The binder covers a mostly helical surface near the N-terminus of the toxin RelG, along with a short loop and part of a neighbouring strand. This patch mixes hydrophobic side chains with polar and charged ones.

The target sequence is: MNYTIAIKKQASKALANLSQDSYQKVRDGIRALADNPRPAGCLKLTGREGWRIRIGVYRVIYAIDDSAKKVIILDIGHRKDIYR

The starting design, an antibody Fv, is: VH: QVQLVQSGAEVKKPGASVKVSCKAFGYTFTDDDIHWVRQAPGQGLEWVGWIDPALDVTKYAQKFQGRVTMTRDTSISTAYMELSRLRSDDTAVYYCARLLYRRGYFSFDVWGQGTMVTVSS VL: DIQMTQSPSSVSASVGDRVTIACRASQDISKFLNWYQQRPGKAPQLLIYAASRLESGVPSRFSGSGSGTDFTLTINSLQPEDFATYYCQQSAEISRTFGGGTKLEIK

Predicted starting complex, target first:
Amino acid sequence: MNYTIAIKKQASKALANLSQDSYQKVRDGIRALADNPRPAGCLKLTGREGWRIRIGVYRVIYAIDDSAKKVIILDIGHRKDIYR
Amino acid sequence: QVQLVQSGAEVKKPGASVKVSCKAFGYTFTDDDIHWVRQAPGQGLEWVGWIDPALDVTKYAQKFQGRVTMTRDTSISTAYMELSRLRSDDTAVYYCARLLYRRGYFSFDVWGQGTMVTVSS
Amino acid sequence: DIQMTQSPSSVSASVGDRVTIACRASQDISKFLNWYQQRPGKAPQLLIYAASRLESGVPSRFSGSGSGTDFTLTINSLQPEDFATYYCQQSAEISRTFGGGTKLEIK
Repeated sequence: MNYTIAIKKQASKALANLSQDSYQKVRDGIRALADNPRPAGCLKLTGREGWRIRIGVYRVIYAIDDSAKKVIILDIGHRKDIYR
Repeated sequence: QVQLVQSGAEVKKPGASVKVSCKAFGYTFTDDDIHWVRQAPGQGLEWVGWIDPALDVTKYAQKFQGRVTMTRDTSISTAYMELSRLRSDDTAVYYCARLLYRRGYFSFDVWGQGTMVTVSS
Repeated sequence: DIQMTQSPSSVSASVGDRVTIACRASQDISKFLNWYQQRPGKAPQLLIYAASRLESGVPSRFSGSGSGTDFTLTINSLQPEDFATYYCQQSAEISRTFGGGTKLEIK
């Protein structure tokens, strides 16, 4: 089952500012959402729309559109900062 | 065999734009990132920017910010670099290069043949 | 940005000589350093990655060493095909930077 991945501008900028090593790890985790948008360890957020997954010290906030088969990456940040 | 094939030489006037293509062969295009590097005549290598063709994420060197756009078309395994408001000091050979990841390390293992862009009045 | 300082800018040498080229990073880049060879009129070619690992097909007379900020490319027993320009490049950040290059010329 293949979802397409879209990256919102804020998330794209955050990705581009990672170190080469961190980018590789976060990118791999994002691409895996195309095969399974609800992997083990994902959480549906409370108080706002979307889902969250942890990749190392980073948290990725994303939305899932099952009818369009699309995952939308909304935000990426360091674990302690993403809840704001 | 892994190969990057670039579009042909371009001659442009100051103020114009140029769009250089880089077509990938022999690997899954979205698996590996593409970097763009230029070299003015008799000068060293200068990084222009990068694109992740899977996620469409880009970053540009600060001196090109606002003048360069990197895109791709995954259906034809092709990356593009467009440079606008050309000046004579943009005269250079423009290379695309594949970023290969091996055992925790990153390198440009395959380069395009280069595209000469000449900017003259 | 990580700045890469390469020295010397040029070297004159003879076939059979040993040549050493230095590259210094403005901050610790661990072993995230590559070396490229560029012959006149050609695209660069990868020579060494991860500071010391030879790319497939590169002759064993080439070697790389270093970690952190100071790196060295050594060519033992120069051959005619080795007369080219050599560039170091950091790969610690997505934004790449190259050394200024070392032109190796036949004496």

Residues are numbered sequentially along each chain, rather than by an antibody convention. All structures and binding outcomes here are computed, with nothing measured. Each step tests a mutation against the reference, the best design so far.

Is heavy-chain F106T, in CDR-H3, harmful or helpful?

Result: Neither, apparently; predicted binding is about the same, so the reference stays. The phenylalanine rests against target Q20 and Q24, whereas threonine reaches only Q20. Heavy-chain V57 also loses touch with target A16. These contacts seem dispensable in this variant.

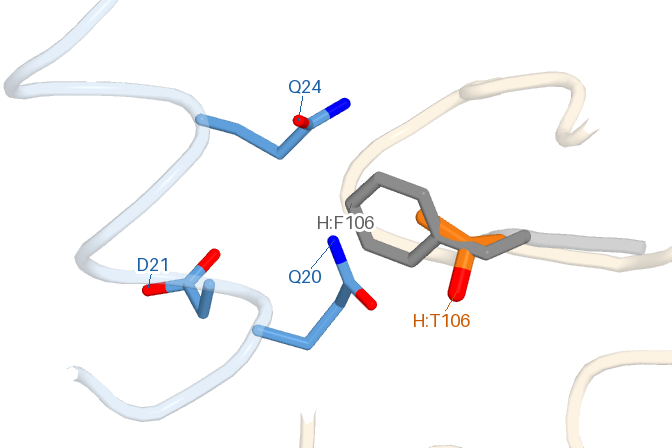
Heavy-chain F106T, with the old side chain in gray, the new one in orange, and target Q20, D21 and Q24 in blue. These views use one predicted model apiece and draw its polar contacts as dashes; a bond that most other predictions lack is treated as absent in the text.

Does heavy-chain V57Q, in CDR-H2, help or hurt?

Result: It hurts predicted binding badly. Valine lies against target L15 and A16, but the glutamine variant cannot be placed reliably on the target. A longer, polar side chain probably suits this small hydrophobic patch poorly.

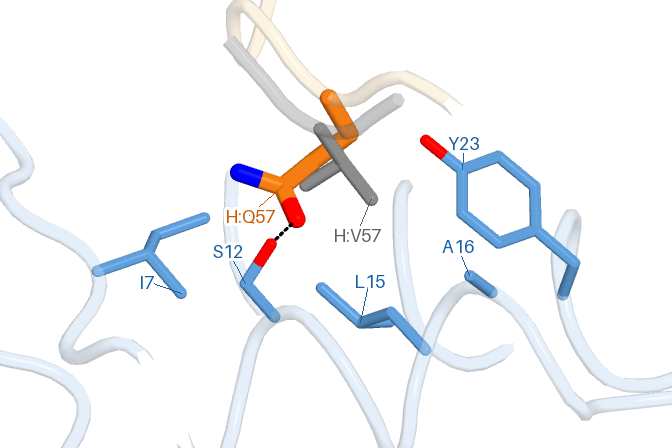
Heavy-chain V57Q, shown with target I7, S12, L15, A16 and Y23.

Which binds more strongly, the reference or the variant with heavy-chain L55E in CDR-H2?

Result: The reference is predicted to be far stronger. Leucine nestles among target I5, I7, R27 and I30; with glutamate, no trustworthy binding arrangement emerges. The likely cost is burying a charge among isoleucines, even with an arginine nearby.

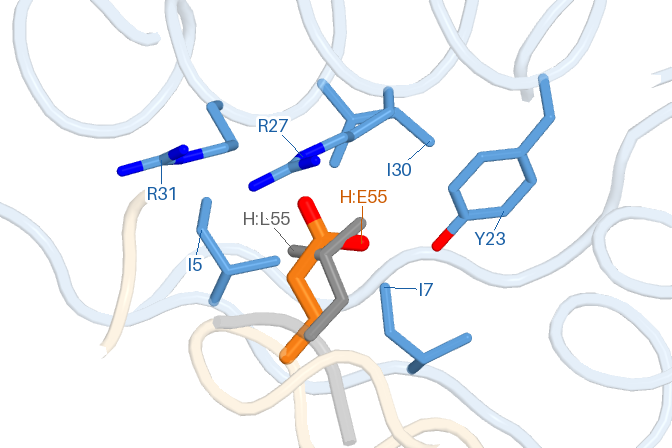
Heavy-chain L55E, overlaid on the reference pose, with target I5, I7, Y23, R27, I30 and R31.

Is heavy-chain F106L harmful or helpful?

Result: Very harmful, according to the prediction. The ring's contacts with target Q20 and Q24 give way to a complex too uncertain to interpret. Leucine looks a milder replacement than the tolerated threonine, and the contacts do not explain why it fares so much worse.

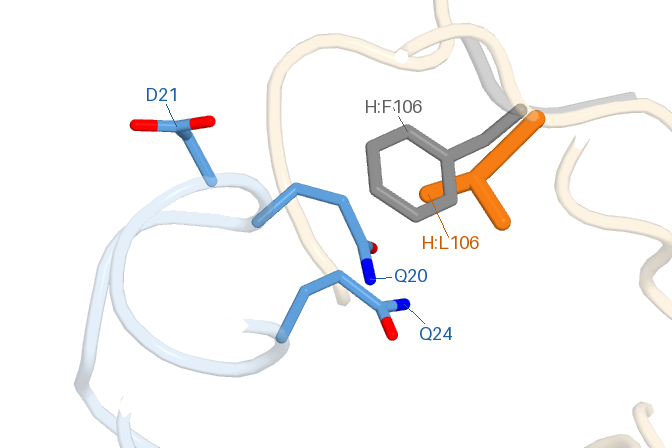
Heavy-chain F106L beside target Q20, D21 and Q24.

Does light-chain F32V, in CDR-L1, help or hurt?

Result: It hurts, with a large drop in modelled binding. The phenylalanine has no consistent contact with the target, yet valine leaves the binder's placement in doubt. The ring may support neighbouring loops, though that is conjecture.

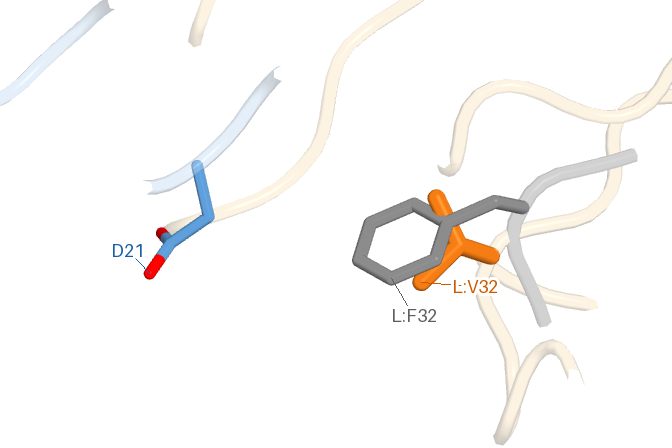
Light-chain F32V, shown with target D21.

How does heavy-chain A54E, in CDR-H2, rank against the reference?

Result: The reference is expected to bind much more strongly. Alanine sits against target R31, so glutamate might seem to offer a salt bridge, but the variant finds no convincing fit. Perhaps space is tight, or another acid is unwelcome near the binder's own aspartates.

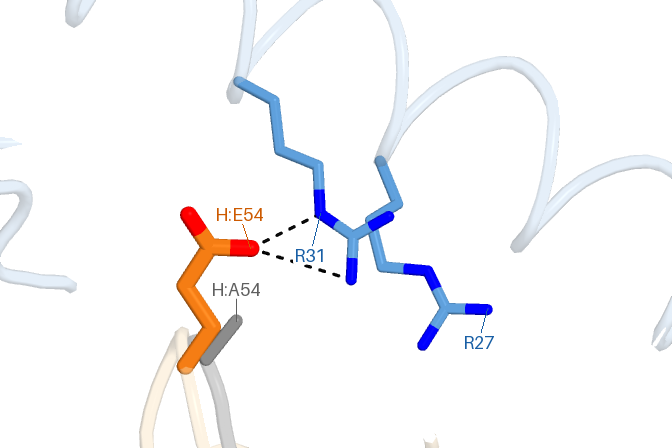
Heavy-chain A54E beside target R27 and R31.

Is heavy-chain A54S harmful or helpful?

Result: Helpful, apparently; predicted binding improves, and this variant becomes the reference. Serine leans on target R31 just as alanine does, so the contact alone does not explain the gain. A small, uncharged hydroxyl group may suit the arginine's polar surroundings without glutamate's bulk or charge.

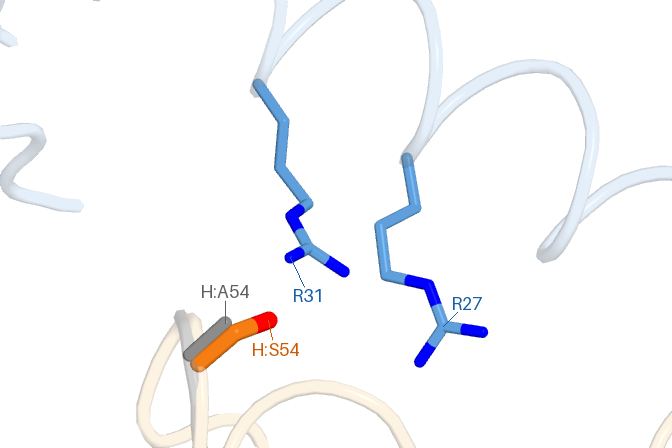
Heavy-chain A54S beside target R27 and R31.

Does heavy-chain D52Q, in CDR-H2, help or hurt?

Result: It hurts computed binding. Aspartate touches target Y23 and R27, forming a hydrogen bond with the first and a salt bridge with the second. Glutamine keeps only the packing against R27, a residue that heavy-chain L55 now stops touching. Heavy-chain D33 takes over the contacts with target Y23, and heavy-chain V57 reaches target I7, but these gains seem insufficient to replace the charge pair.

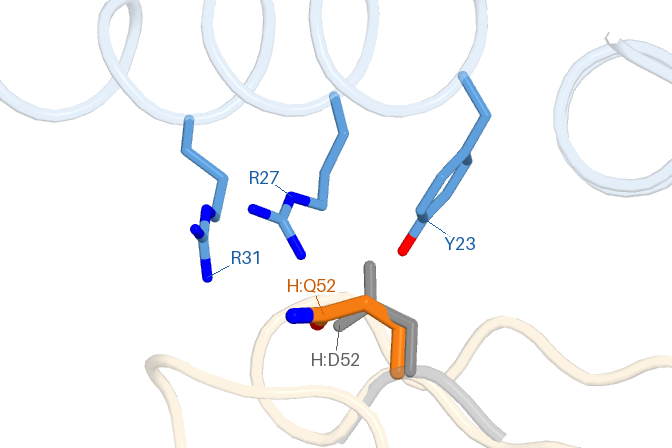
Heavy-chain D52Q, shown with target Y23, R27 and R31.

Which binds more strongly, the reference or the variant with light-chain R96K in CDR-L3?

Result: The variant appears stronger in the prediction, and the mutation is carried forward. Both side chains form a hydrogen bond with target Q20, while heavy-chain K59 loses one to target N17. The contacts offer no clear reason for the gain, although the slimmer lysine may fit more easily.

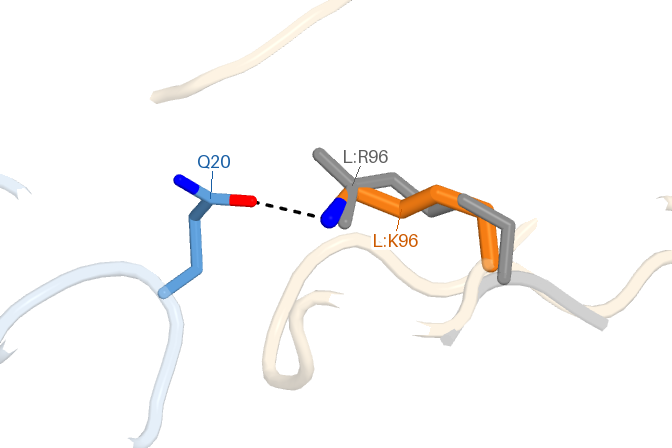
Light-chain R96K beside target Q20.

Is heavy-chain D33T, in CDR-H1, harmful or helpful?

Result: Helpful, as modelled, so it joins the reference. Aspartate forms a salt bridge with target R27, which threonine only grazes, and heavy-chain W50 loses its contact with target A16. In return, interactions seen in the starting design reappear: the backbones of heavy-chain T30 and D31 hydrogen-bond to target R27, and D31 pairs with target R31. Since heavy-chain D52 already meets the charge of R27, removing a second acid may let the loop settle better.

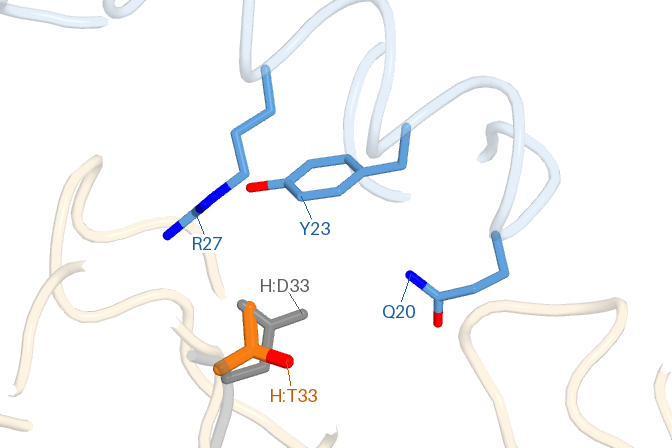
Heavy-chain D33T, shown with target Q20, Y23 and R27.

Does heavy-chain K59M, in CDR-H2, help or hurt?

Result: It is predicted to hurt. Both side chains lie against target A16, but only lysine donates a hydrogen bond to that residue's backbone. Methionine has a similar shape without the amino group, which suggests that the charged tip matters.

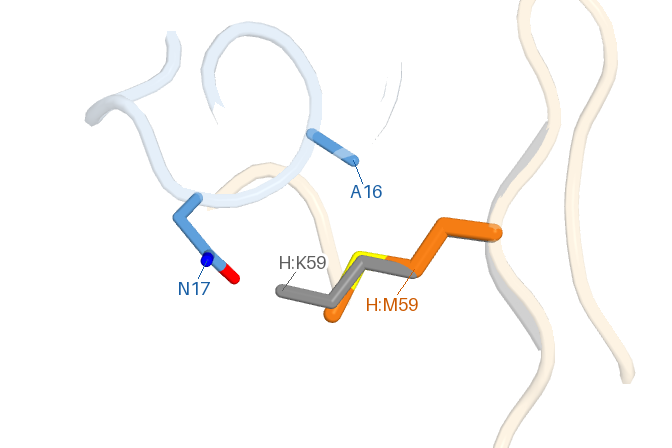
Heavy-chain K59M beside target A16 and N17.

How does light-chain A92R, in CDR-L3, rank against the reference?

Result: They look equivalent in computed binding, so alanine stays. With either residue, the backbone forms a hydrogen bond to the backbone of target Q20. That bond needs no particular side chain, which probably explains the tolerance.

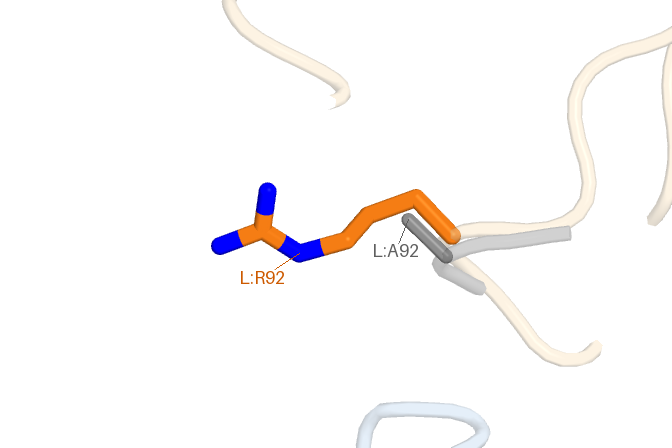
Light-chain A92R, with no target residue close enough to be drawn.

Is heavy-chain D52F harmful or helpful?

Result: Severely harmful, the prediction suggests. The variant has no dependable position on the target. Phenylalanine can supply neither aspartate's hydrogen bond to target Y23 nor its salt bridge with target R27, and the ring's bulk may explain why the penalty is larger than with glutamine.

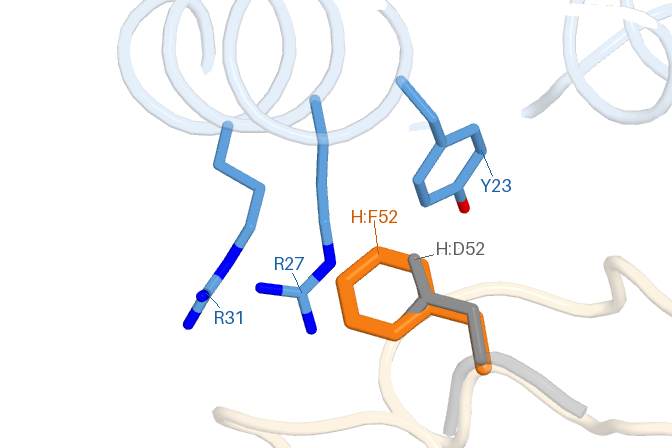
Heavy-chain D52F, overlaid on the reference pose, with target Y23, R27 and R31.

Does heavy-chain T58I, in CDR-H2, help or hurt?

Result: Neither; predicted binding holds steady, and threonine is kept. Both residues merely brush target A16, so the added hydrophobic surface probably has little to act on.

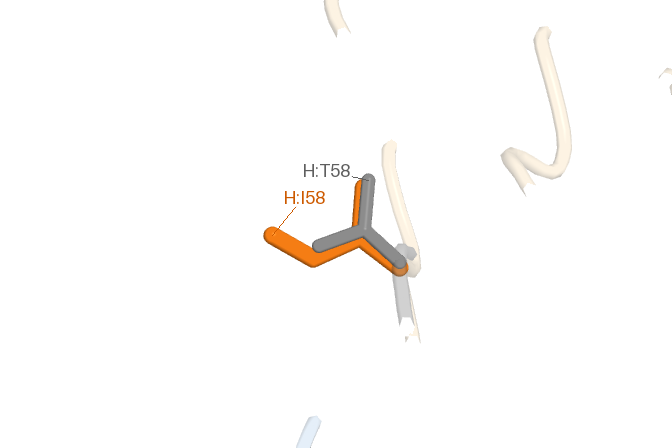
Heavy-chain T58I, with no target residue near enough to appear.

Which binds more strongly, the reference or the variant with heavy-chain D31W in CDR-H1?

Result: Neither; they are modelled as about equal, and the reference stands. Tryptophan preserves the backbone hydrogen bond to target R27 but gives up the salt bridge with target R31. This step suggests that the R31 charge pair is dispensable.

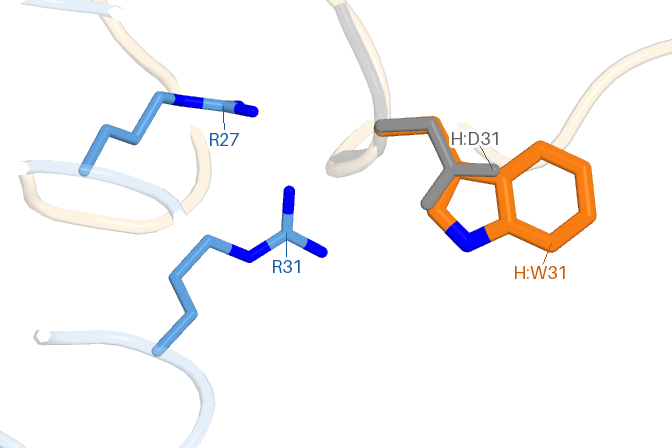
Heavy-chain D31W beside target R27 and R31.

Is light-chain K96Y harmful or helpful?

Result: Harmful, apparently; predicted binding weakens. Tyrosine keeps the hydrogen bond to target Q20 and adds packing against it, but contacts shift elsewhere. Heavy-chain K59 trades its hydrogen bond to the backbone of target A16 for one to N17. Heavy-chain V57 gains contact with target Y23, while heavy-chain L99 and F106 part from target Q20 and D21, respectively. The ring may improve its own contact at its neighbours' expense.

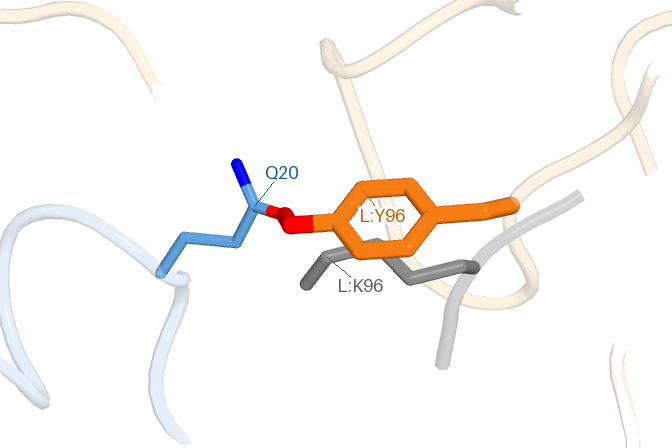
Light-chain K96Y beside target Q20.

The best design overall carries heavy-chain D33T/A54S and light-chain R96K. It is predicted to bind far better than the starting design, with a confidently modelled interface.

Its sequence is: VH: QVQLVQSGAEVKKPGASVKVSCKAFGYTFTDDTIHWVRQAPGQGLEWVGWIDPSLDVTKYAQKFQGRVTMTRDTSISTAYMELSRLRSDDTAVYYCARLLYRRGYFSFDVWGQGTMVTVSS VL: DIQMTQSPSSVSASVGDRVTIACRASQDISKFLNWYQQRPGKAPQLLIYAASRLESGVPSRFSGSGSGTDFTLTINSLQPEDFATYYCQQSAEISKTFGGGTKLEIK

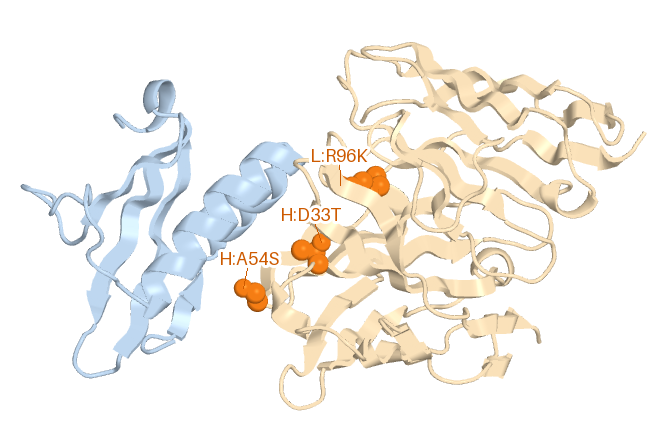
The whole final complex, with the target in pale blue, the binder in pale orange, and the side chains that differ from the start as orange spheres.

What, then, does RelG want from a binder? The predictions favor hydrophobic side chains at heavy-chain L55 and V57, covering target I5, I7, I30 and L15. They favor a short acid at heavy-chain D52, engaging target Y23 and R27, and a hydrogen-bond donor at heavy-chain K59 for the backbone of target A16. Small, neutral, polar residues do best at heavy-chain positions 33 and 54, beside the target's arginines, and lysine is the preferred partner for target Q20 at light-chain position 96. Heavy-chain W50 and Y101 and light-chain I94 add packing, though no step tests them.

The predictions argue against polar or charged replacements on the hydrophobic patch, glutamate at heavy-chain position 54, loss of the acid at heavy-chain position 52, and tyrosine at light-chain position 96. They also favor keeping light-chain F32 and heavy-chain F106 over the seemingly mild changes to valine and leucine, respectively.